Scientist: The target is a bacterial AAA+ ATPase domain-containing protein: MTRHYLQESRHILIVGPTGTGKTHLAQALGHQACRQGKRVRFIRAATLLRELNASRADHTWERALNRFVAPELLIIDDFGLSALSFSQAEDIYELIAQRHLKSSFIFTSNRKIEAWVELFPDPAMGNAALDRVVSQSYHVILEGDSYRRKEQQAKSSSPQQEEAAMKSKA

The starting design is an 83-residue minibinder: QDVEELTPKNNEKHYRKYKKPLKKLLKQMKKVKKELLKEDSEEKEELVENLEQMFKVFAEFSGEDVDEFLEELEKEDEEEELD

A model of the two together, with the target as the first chain:
């Protein structure tokens, strides 16, 4: 069954250990979106944050931010390799806010989505930013998990995941 | 310079950089599946499940049949190498 995430302005959060193909999957999806006529931009999270920070110093922050707001699909690769400074967290928060309900992200990360709030220097800021993304996203967990862990997850969350997935189509 | 906008021209560059690894992963999955028919291995089972999930996700969000998509990529590679 096809998930029309771009039409819905929903996001894809791809998480899993290094070497599971997260970046390749994100790039393949970006390529397909481009062939469908979408404006797509790919950037590593560290590079995005560095460019926004540099743009504050030379007073071009709004122009730099708009380059990442404009694409219909923004692919942020390797999110969460390190904790965010306050200014980095503000930049991520503003980027998410300006794209909310208008465009789509793909994030790739080695961190479990539940742990993303820990990247933010203030949990309240993290929750505010992530609520907009996580509530409007499809979650893709590429397994490096053990068989036992996958079995436990399936038993405890299957009905809830199916219900949430059906509601996200609405 | 790690910022890339995907355009028709940049798409071919991305294809060259990243489609070979995706095809290699698919070939690896098929090889490991064949080995699992002979002897069980928890590590190989996990690798196959991981790769199957990745390709399932691609089909789900792109609307493409995985095998057809990768076959098209292989045909494009062969044409490029001959040119």
């Amino acid at each position: 069954m096809t998930r029309h995430y771009l039409q819905e302005s929903r996001h894809i959060l791809i998480v899993g250990p290094t070497g599971t193909g997260k970046t390749h999957l994100a790039q393949a999806l970006g390529h397909q979106a481009c062939r469908q006529g979408k404006r797509v931009r790919f950037i590593r999270a560290a590079t995005l944050l560095r460019e926004l920070n540099a743009s504050r110093a030379d007073h071009t922050w709004e122009r730099a931010l708009n380059r990442f707001v404009a694409p219909e699909l923004l692919i942020i690769d390797d999110f969460g390799l390190s904790a965010l400074s306050f200014s980095q967290a503000e930049d991520i928060y503003e980027l998410i806010a300006q794209r909310h309900l208008k465009s789509s992200f793909i994030f790739t990360s080695n961190r479990k989505i539940e742990a993303w709030v820990e990247l933010f220097p203030d949990p309240a800021m993290g929750n505010a930013a992530l609520d907009r993304v996580v509530s409007q996203s499809y979650h893709v967990i590429l397994e490096g998990d053990s068989y036992r862990r996958k079995e436990q997850q399936a038993k405890s969350s299957s009905p809830q995941q199916e219900e949430a997935a059906m509601k996200s189509k609405a | 310079q790690d910022v890339e906008e995907l355009t028709p021209k940049n798409n071919e560059k991305h294809y060259r950089k990243y489609k070979k690894p995706l095809k290699k992963l698919l070939k690896q999955m098929k090889k490991v599946k064949k080995e699992l028919l002979k002897e069980d291995s928890e590590e190989k089972e996990e690798l196959v499940e991981n790769l199957e999930q990745m390709f399932k996700v691609f089909a789900e969000f792109s609307g493409e049949d995985v095998d057809e998509f990768l076959e098209e990529l292989e045909k494009e590679d062969e044409e490029e190498e001959l040119d």

Where do they meet?

Colleague: A short binder strand pairs with the target's strand around Phe42. The binder's first helix lies along target His24, Gln27 and His31, and its second covers a hydrophobic patch including target Ile12, Leu25, Tyr138 and Val140. All structures and outcomes here are computed predictions, with no experiment behind them.

Scientist: The first step is E60I, in the second helix. Binder Glu60 makes a salt bridge and a backbone hydrogen bond with target Arg3. Quick sanity check: gain, loss, or wash?

Colleague: A predicted gain, so this becomes the reference, the best design so far and the base for further mutations. Ile60 rests against target Tyr138 and the binder shifts, its Asn11 now hydrogen-bonding to target His31 and its Glu12 pairing with target Arg35. A branched hydrophobic side chain against the aromatic ring may favor this seating.

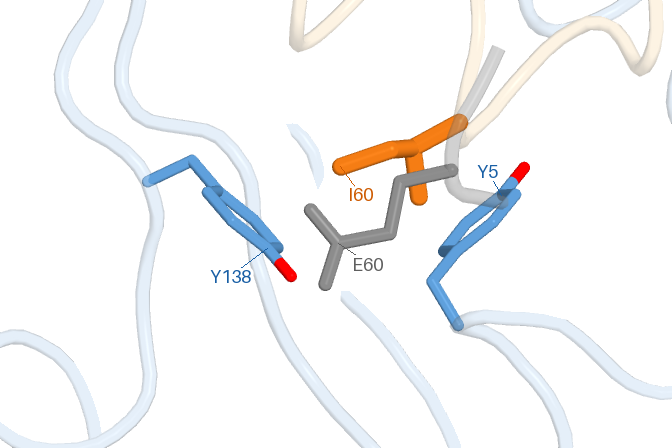
E60I is shown near target Tyr5 and Tyr138, with the old side chain gray, the new one orange and target residues blue. In every panel, a dashed line is a polar contact in that particular model; the text counts only contacts that most of the models share.

Scientist: Binder Glu74, in the third helix, has no lasting target contact. Does E74D make this a weaker binder?

Colleague: Yes, far weaker by prediction. The variant has no reliable placement on the target. The contacts don't explain why shortening this side chain matters.

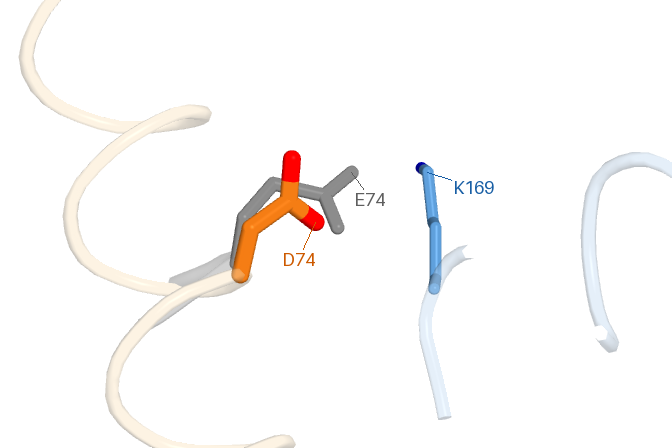
E74D is shown with target Lys169.

Scientist: Next come E4I, L36E and E64T together. Binder Glu4 pairs its backbone with target Phe42, first-helix Leu36 grazes target Lys150, and loop residue Glu64 brushes target Gln32. Should this bind worse than the reference?

Colleague: No, it is predicted to bind better, and all three mutations carry forward. Ile4 keeps the backbone bond, Glu36 sits against Lys150, and Thr64 still brushes Gln32. Isoleucine suits strands and glutamate complements lysine's charge, but no mutation can be credited alone.

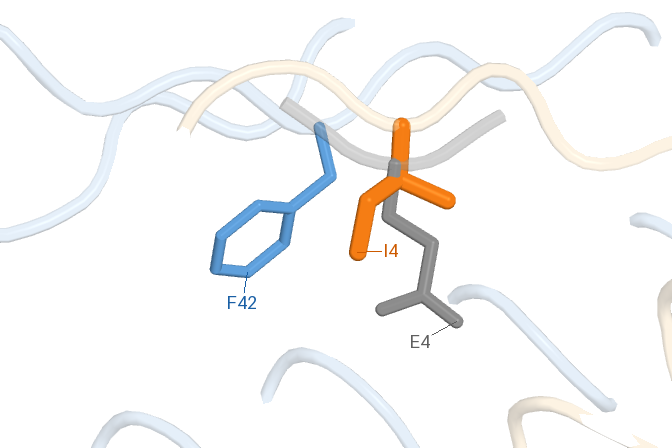
E4I is shown beside target Phe42.

Scientist: Binder Phe61, in the second helix, contacts target Ile12 and Leu73, and its backbone hydrogen-bonds to target Gln36. Does the F61M variant bind less or more avidly than the reference?

Colleague: Far less avidly, by prediction, with no dependable binding arrangement. Flexible methionine probably cannot fill this hydrophobic spot as the rigid ring does.

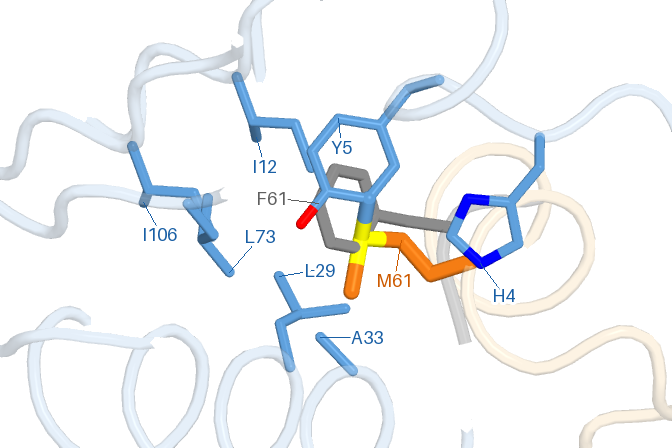
F61M is shown among target residues including Ile12, Leu29 and Leu73.

Scientist: F61I replaces that same ring beside target Ile12 and Leu73. What is your best estimate: does it strengthen, weaken or preserve binding?

Colleague: Weakens it greatly, by this estimate. Ile61 touches target Tyr5, Ile12 and Leu29 but misses Leu73, and binder Asn11 loses a hydrogen bond to target His31. Hydrophobicity alone seems insufficient without phenylalanine's size and shape.

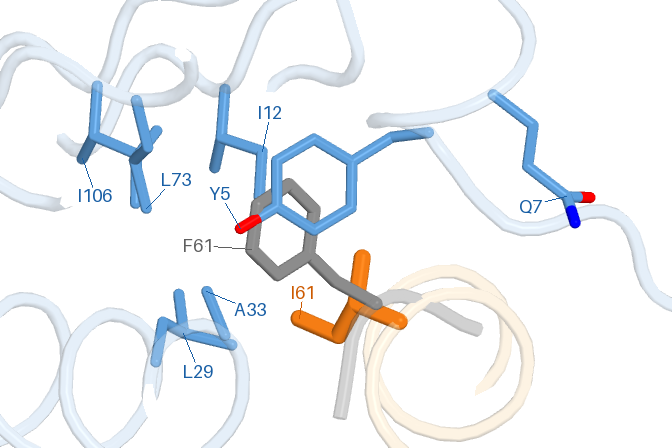
F61I is shown with target Tyr5, Ile12, Leu29 and Leu73.

Scientist: Binder Tyr15, in the first helix, leans on target His31. Would you expect Y15T to help the binder engage?

Colleague: No, it is expected to hinder engagement severely, and no convincing complex emerges. Threonine is probably too short to cover the histidine, and it is less suited to a helix.

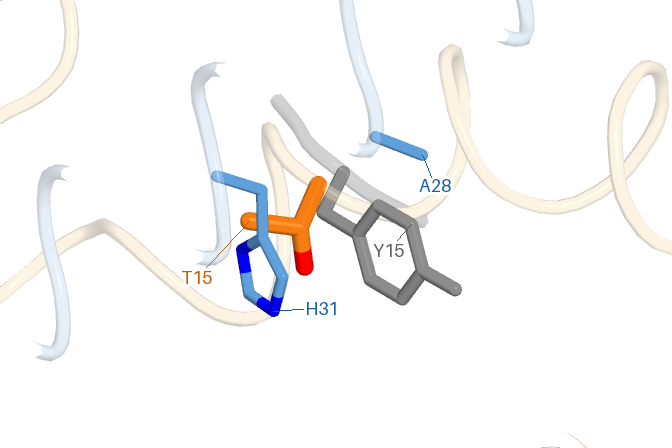
Y15T is shown with target Ala28 and His31.

Scientist: Now L6I, L25A and E43R. Binder Leu6, just past the strand, contacts target Gly30, Cys34 and Val40, pairing backbones with Val40. Binder Leu25 meets target Gly21, while loop residue Glu43 has no regular partner. Gain, loss, or wash?

Colleague: A large predicted loss, leaving the binder's position uncertain. Reshaping one leucine and trimming the other may spoil their fit, though the three effects cannot be separated.

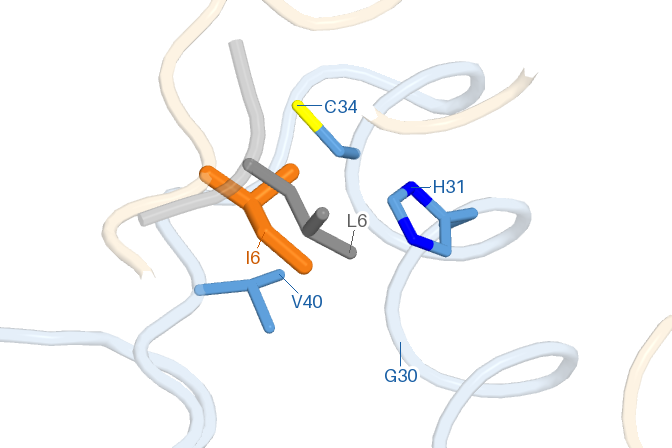
L6I is shown with target Gly30, His31, Cys34 and Val40.

Scientist: Consider Q28M, I60E and F61H. Binder Gln28, in the first helix, hydrogen-bonds to target Glu151 and the Tyr147 backbone. Ile60 contacts target Tyr138, and Phe61 target Ile12 and Leu73. Does this combination make a weaker binder?

Colleague: Yes, much weaker as modelled. The binder shifts: Met28 loses steady contact, Glu60 only skims the target's N-terminus, and His61 hydrogen-bonds to the backbones of target Arg3 and Tyr5. Polar replacements may suit the hydrophobic patch poorly, but the blame could be shared.

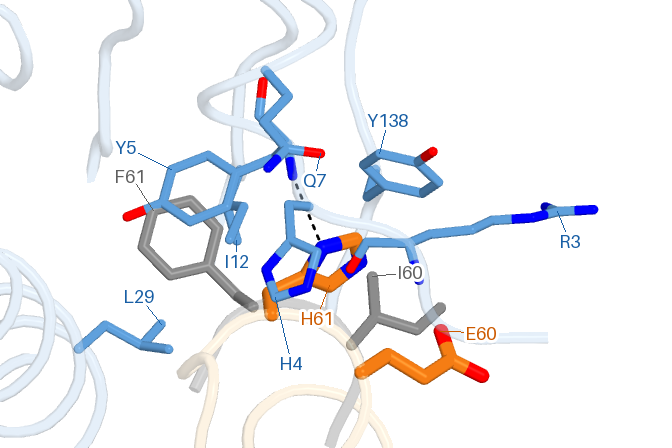
F61H and I60E are shown with target Arg3, Tyr5, Ile12 and Tyr138.

Scientist: Binder Asp2, just before the strand, makes a salt bridge and backbone bond with target Arg44 and hydrogen-bonds to target Thr47. Should D2N bind worse than the reference?

Colleague: Yes, it is predicted to bind far worse. Asn2 touches Thr47 but keeps none of those bonds. The two side chains are similar in size, which suggests that the negative charge matters.

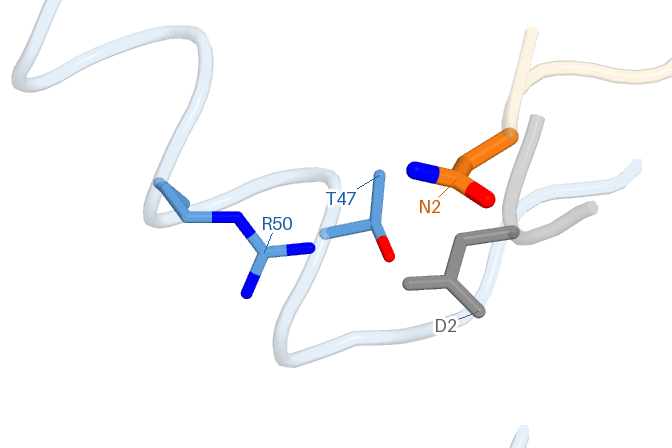
D2N is shown with target Thr47 and Arg50.

Scientist: This step combines D2R, L25N and G63I. Binder Asp2 holds target Arg44 and Thr47, binder Leu25 meets target Gly21, and loop residue Gly63 grazes target Gln36. Does it bind less or more avidly?

Colleague: Much less avidly, by prediction, with no settled placement. Arginine could repel target Arg44, although either accompanying mutation may also hurt.

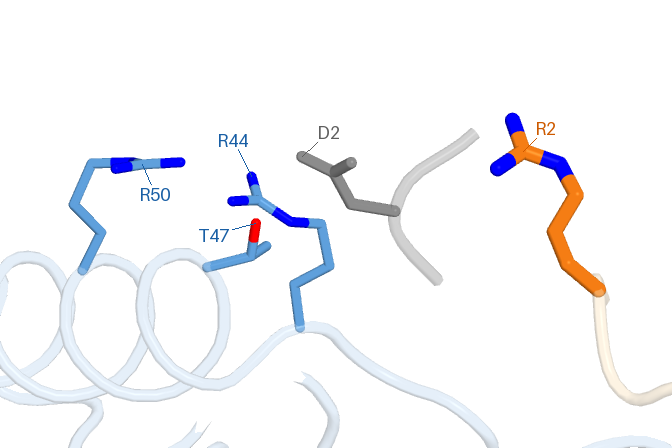
D2R is shown with target Arg44, Thr47 and Arg50.

Scientist: D2P alone replaces that aspartate beside target Arg44 and Thr47. Would you estimate that it strengthens, weakens or preserves binding?

Colleague: Weakens it sharply, by this estimate. Pro2 makes no lasting contact, the binder moves, and its Phe58 leaves target Leu25. Proline lacks a backbone NH and, like the other replacements, the negative charge that probably anchors this end.

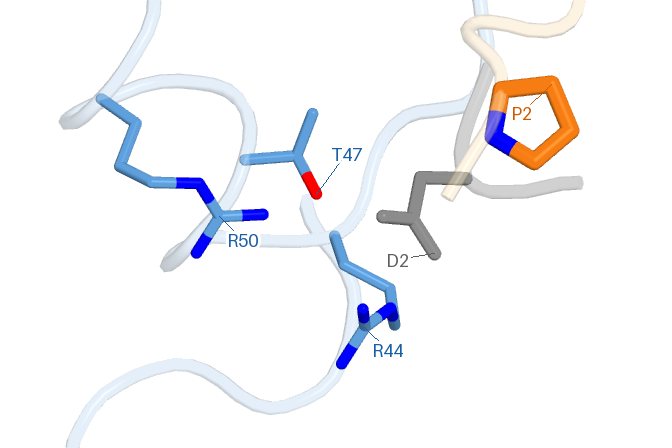
D2P is shown with target Arg44, Thr47 and Arg50.

Scientist: Take Y15F, E35Q and L51Y. Binder Tyr15 rests on target His31, first-helix Glu35 has no steady partner, and second-helix Leu51 contacts target Tyr147. Would you expect these to help engagement?

Colleague: No, they are expected to hinder it greatly. No trustworthy arrangement emerges. The lost hydroxyl, the lost charge or the added bulk could each contribute, so this does not show that Tyr15 needs its hydroxyl.

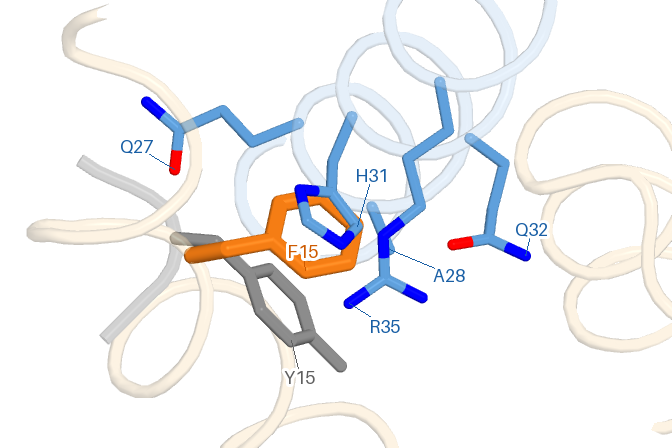
Y15F is shown with target Gln27, His31 and Arg35.

Scientist: Binder Tyr18, in the first helix, lies against target His24 and Gln27. Quick check on Y18N: gain, loss, or wash?

Colleague: A predicted gain, and the new reference. Asn18 stays against His24 and hydrogen-bonds to both its side chain and its backbone. Binder Leu6 also reaches target His31, and binder Tyr15 reaches target Arg35. The compact amide seems to match histidine's polar groups and may let the helix settle closer.

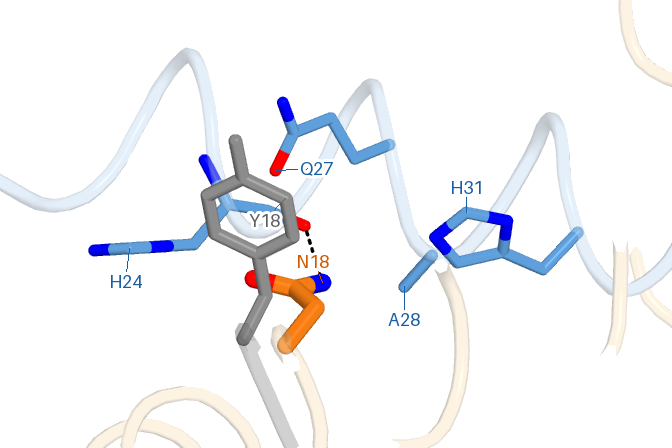
Y18N is shown with target His24, Gln27, Ala28 and His31.

Scientist: In this reference, binder Gln28 only brushes target Tyr147. Does Q28M by itself make a weaker binder?

Colleague: Yes, far weaker as modelled. Met28 finds no stable partner and the binder shifts. Some contacts appear, but its Asn18, Leu25 and Met29 lose their close fit against target His24, Gly21 and Leu142, respectively. Glutamine's light contact doesn't explain so large an effect.

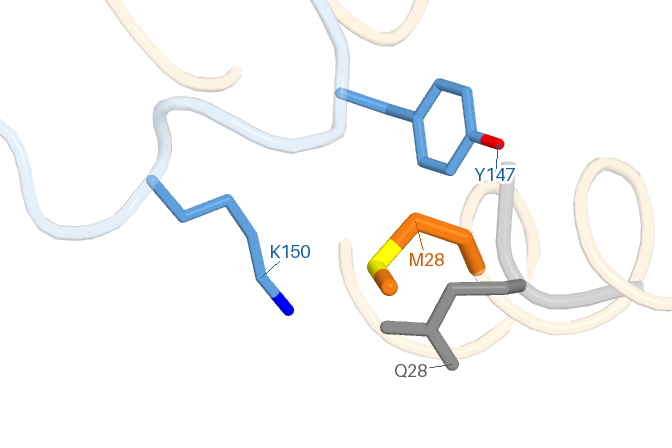
Q28M is shown with target Tyr147 and Lys150.

Scientist: Now N10S, Q28M and E74D together. Of the original binder residues, Gln28 grazes target Tyr147, while Asn10 and Glu74 have no persistent contacts. Should this bind worse than the reference?

Colleague: Yes, far worse by prediction. Met28 does lie against Tyr147 here, but the binder moves and its strand loses the backbone bond to target Phe42. The loosened strand may outweigh that local gain. Q28M and E74D each fare badly alone too, while the role of N10S is unknown.

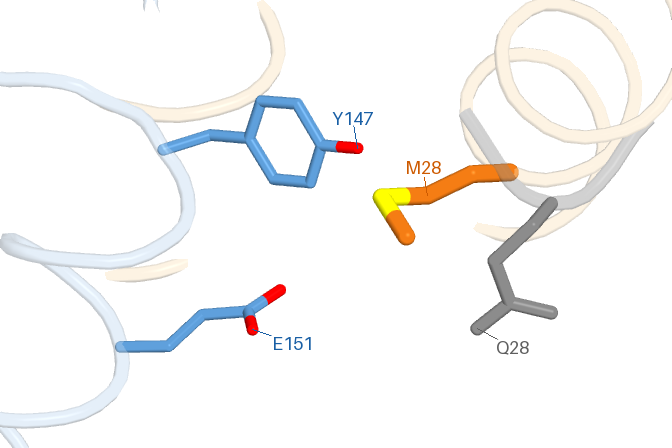
Q28M is shown with target Tyr147 and Glu151.

Scientist: Binder Ile4 supplies that backbone bond to target Phe42. Does the I4A variant bind less or more avidly than the reference?

Colleague: Less avidly, by prediction, though the drop is milder than the earlier ones. Ala4 scarcely meets Phe42, and binder Leu6 loses target His31. Glutamate and isoleucine both keep the pairing, so a larger side chain may help steady the strand.

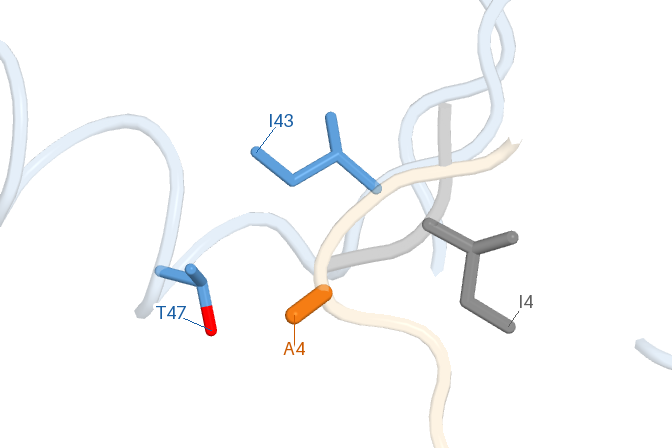
I4A is shown with target Ile43 and Thr47.

Scientist: Binder Ile60 sits against target Tyr138. What is your estimate for I60M: does it strengthen, weaken or preserve binding?

Colleague: Weakens it greatly, by this estimate. The binder shifts, and Met60 pairs its backbone with target Arg3, as the original glutamate does. Binder Leu25 and Met29 lose target Gly21 and Leu142. Both long, flexible side chains end up near Arg3, suggesting that isoleucine's compact shape matters beyond its hydrophobicity.

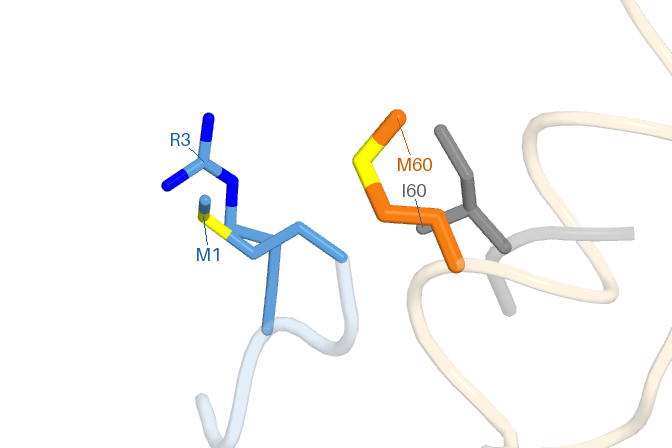
I60M is shown with target Met1 and Arg3.

Scientist: Which design is best overall?

Colleague: The one carrying E4I, Y18N, L36E, E60I and E64T. It is predicted to bind far better than the start, with a confidently modelled interface. Its sequence is: QDVIELTPKNNEKHYRKNKKPLKKLLKQMKKVKKEELKEDSEEKEELVENLEQMFKVFAIFSGTDVDEFLEELEKEDEEEELD

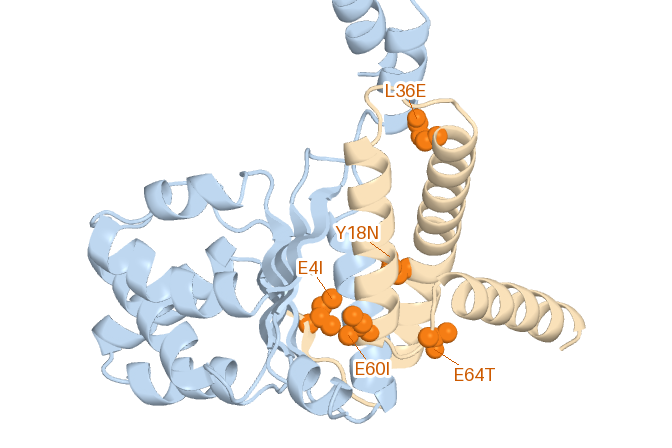
The final complex is shown with the target pale blue, the binder pale orange and side chains that differ from the start as orange spheres.

Scientist: So what does this target want from a binder?

Colleague: Along the strand, the predictions favor a negatively charged Asp2 facing target Arg44 and Thr47, Ile4 paired with target Phe42, and Leu6 tucked against target Cys34 and Val40. In the first helix, they favor a small hydrogen-bonding Asn18 at target His24 and an aromatic Tyr15 over target His31, supported by binder Asn11 and Glu12. In the second, they favor branched Ile60 on target Tyr138 and the Phe61 ring among target Ile12, Leu29 and Leu73.

On the binder, they argue against removing the charge at position 2, shrinking 4 or 15, putting long flexible side chains at 60, or replacing Phe61. They also disfavor Q28M and E74D, so a position with little target contact is not automatically safe to change.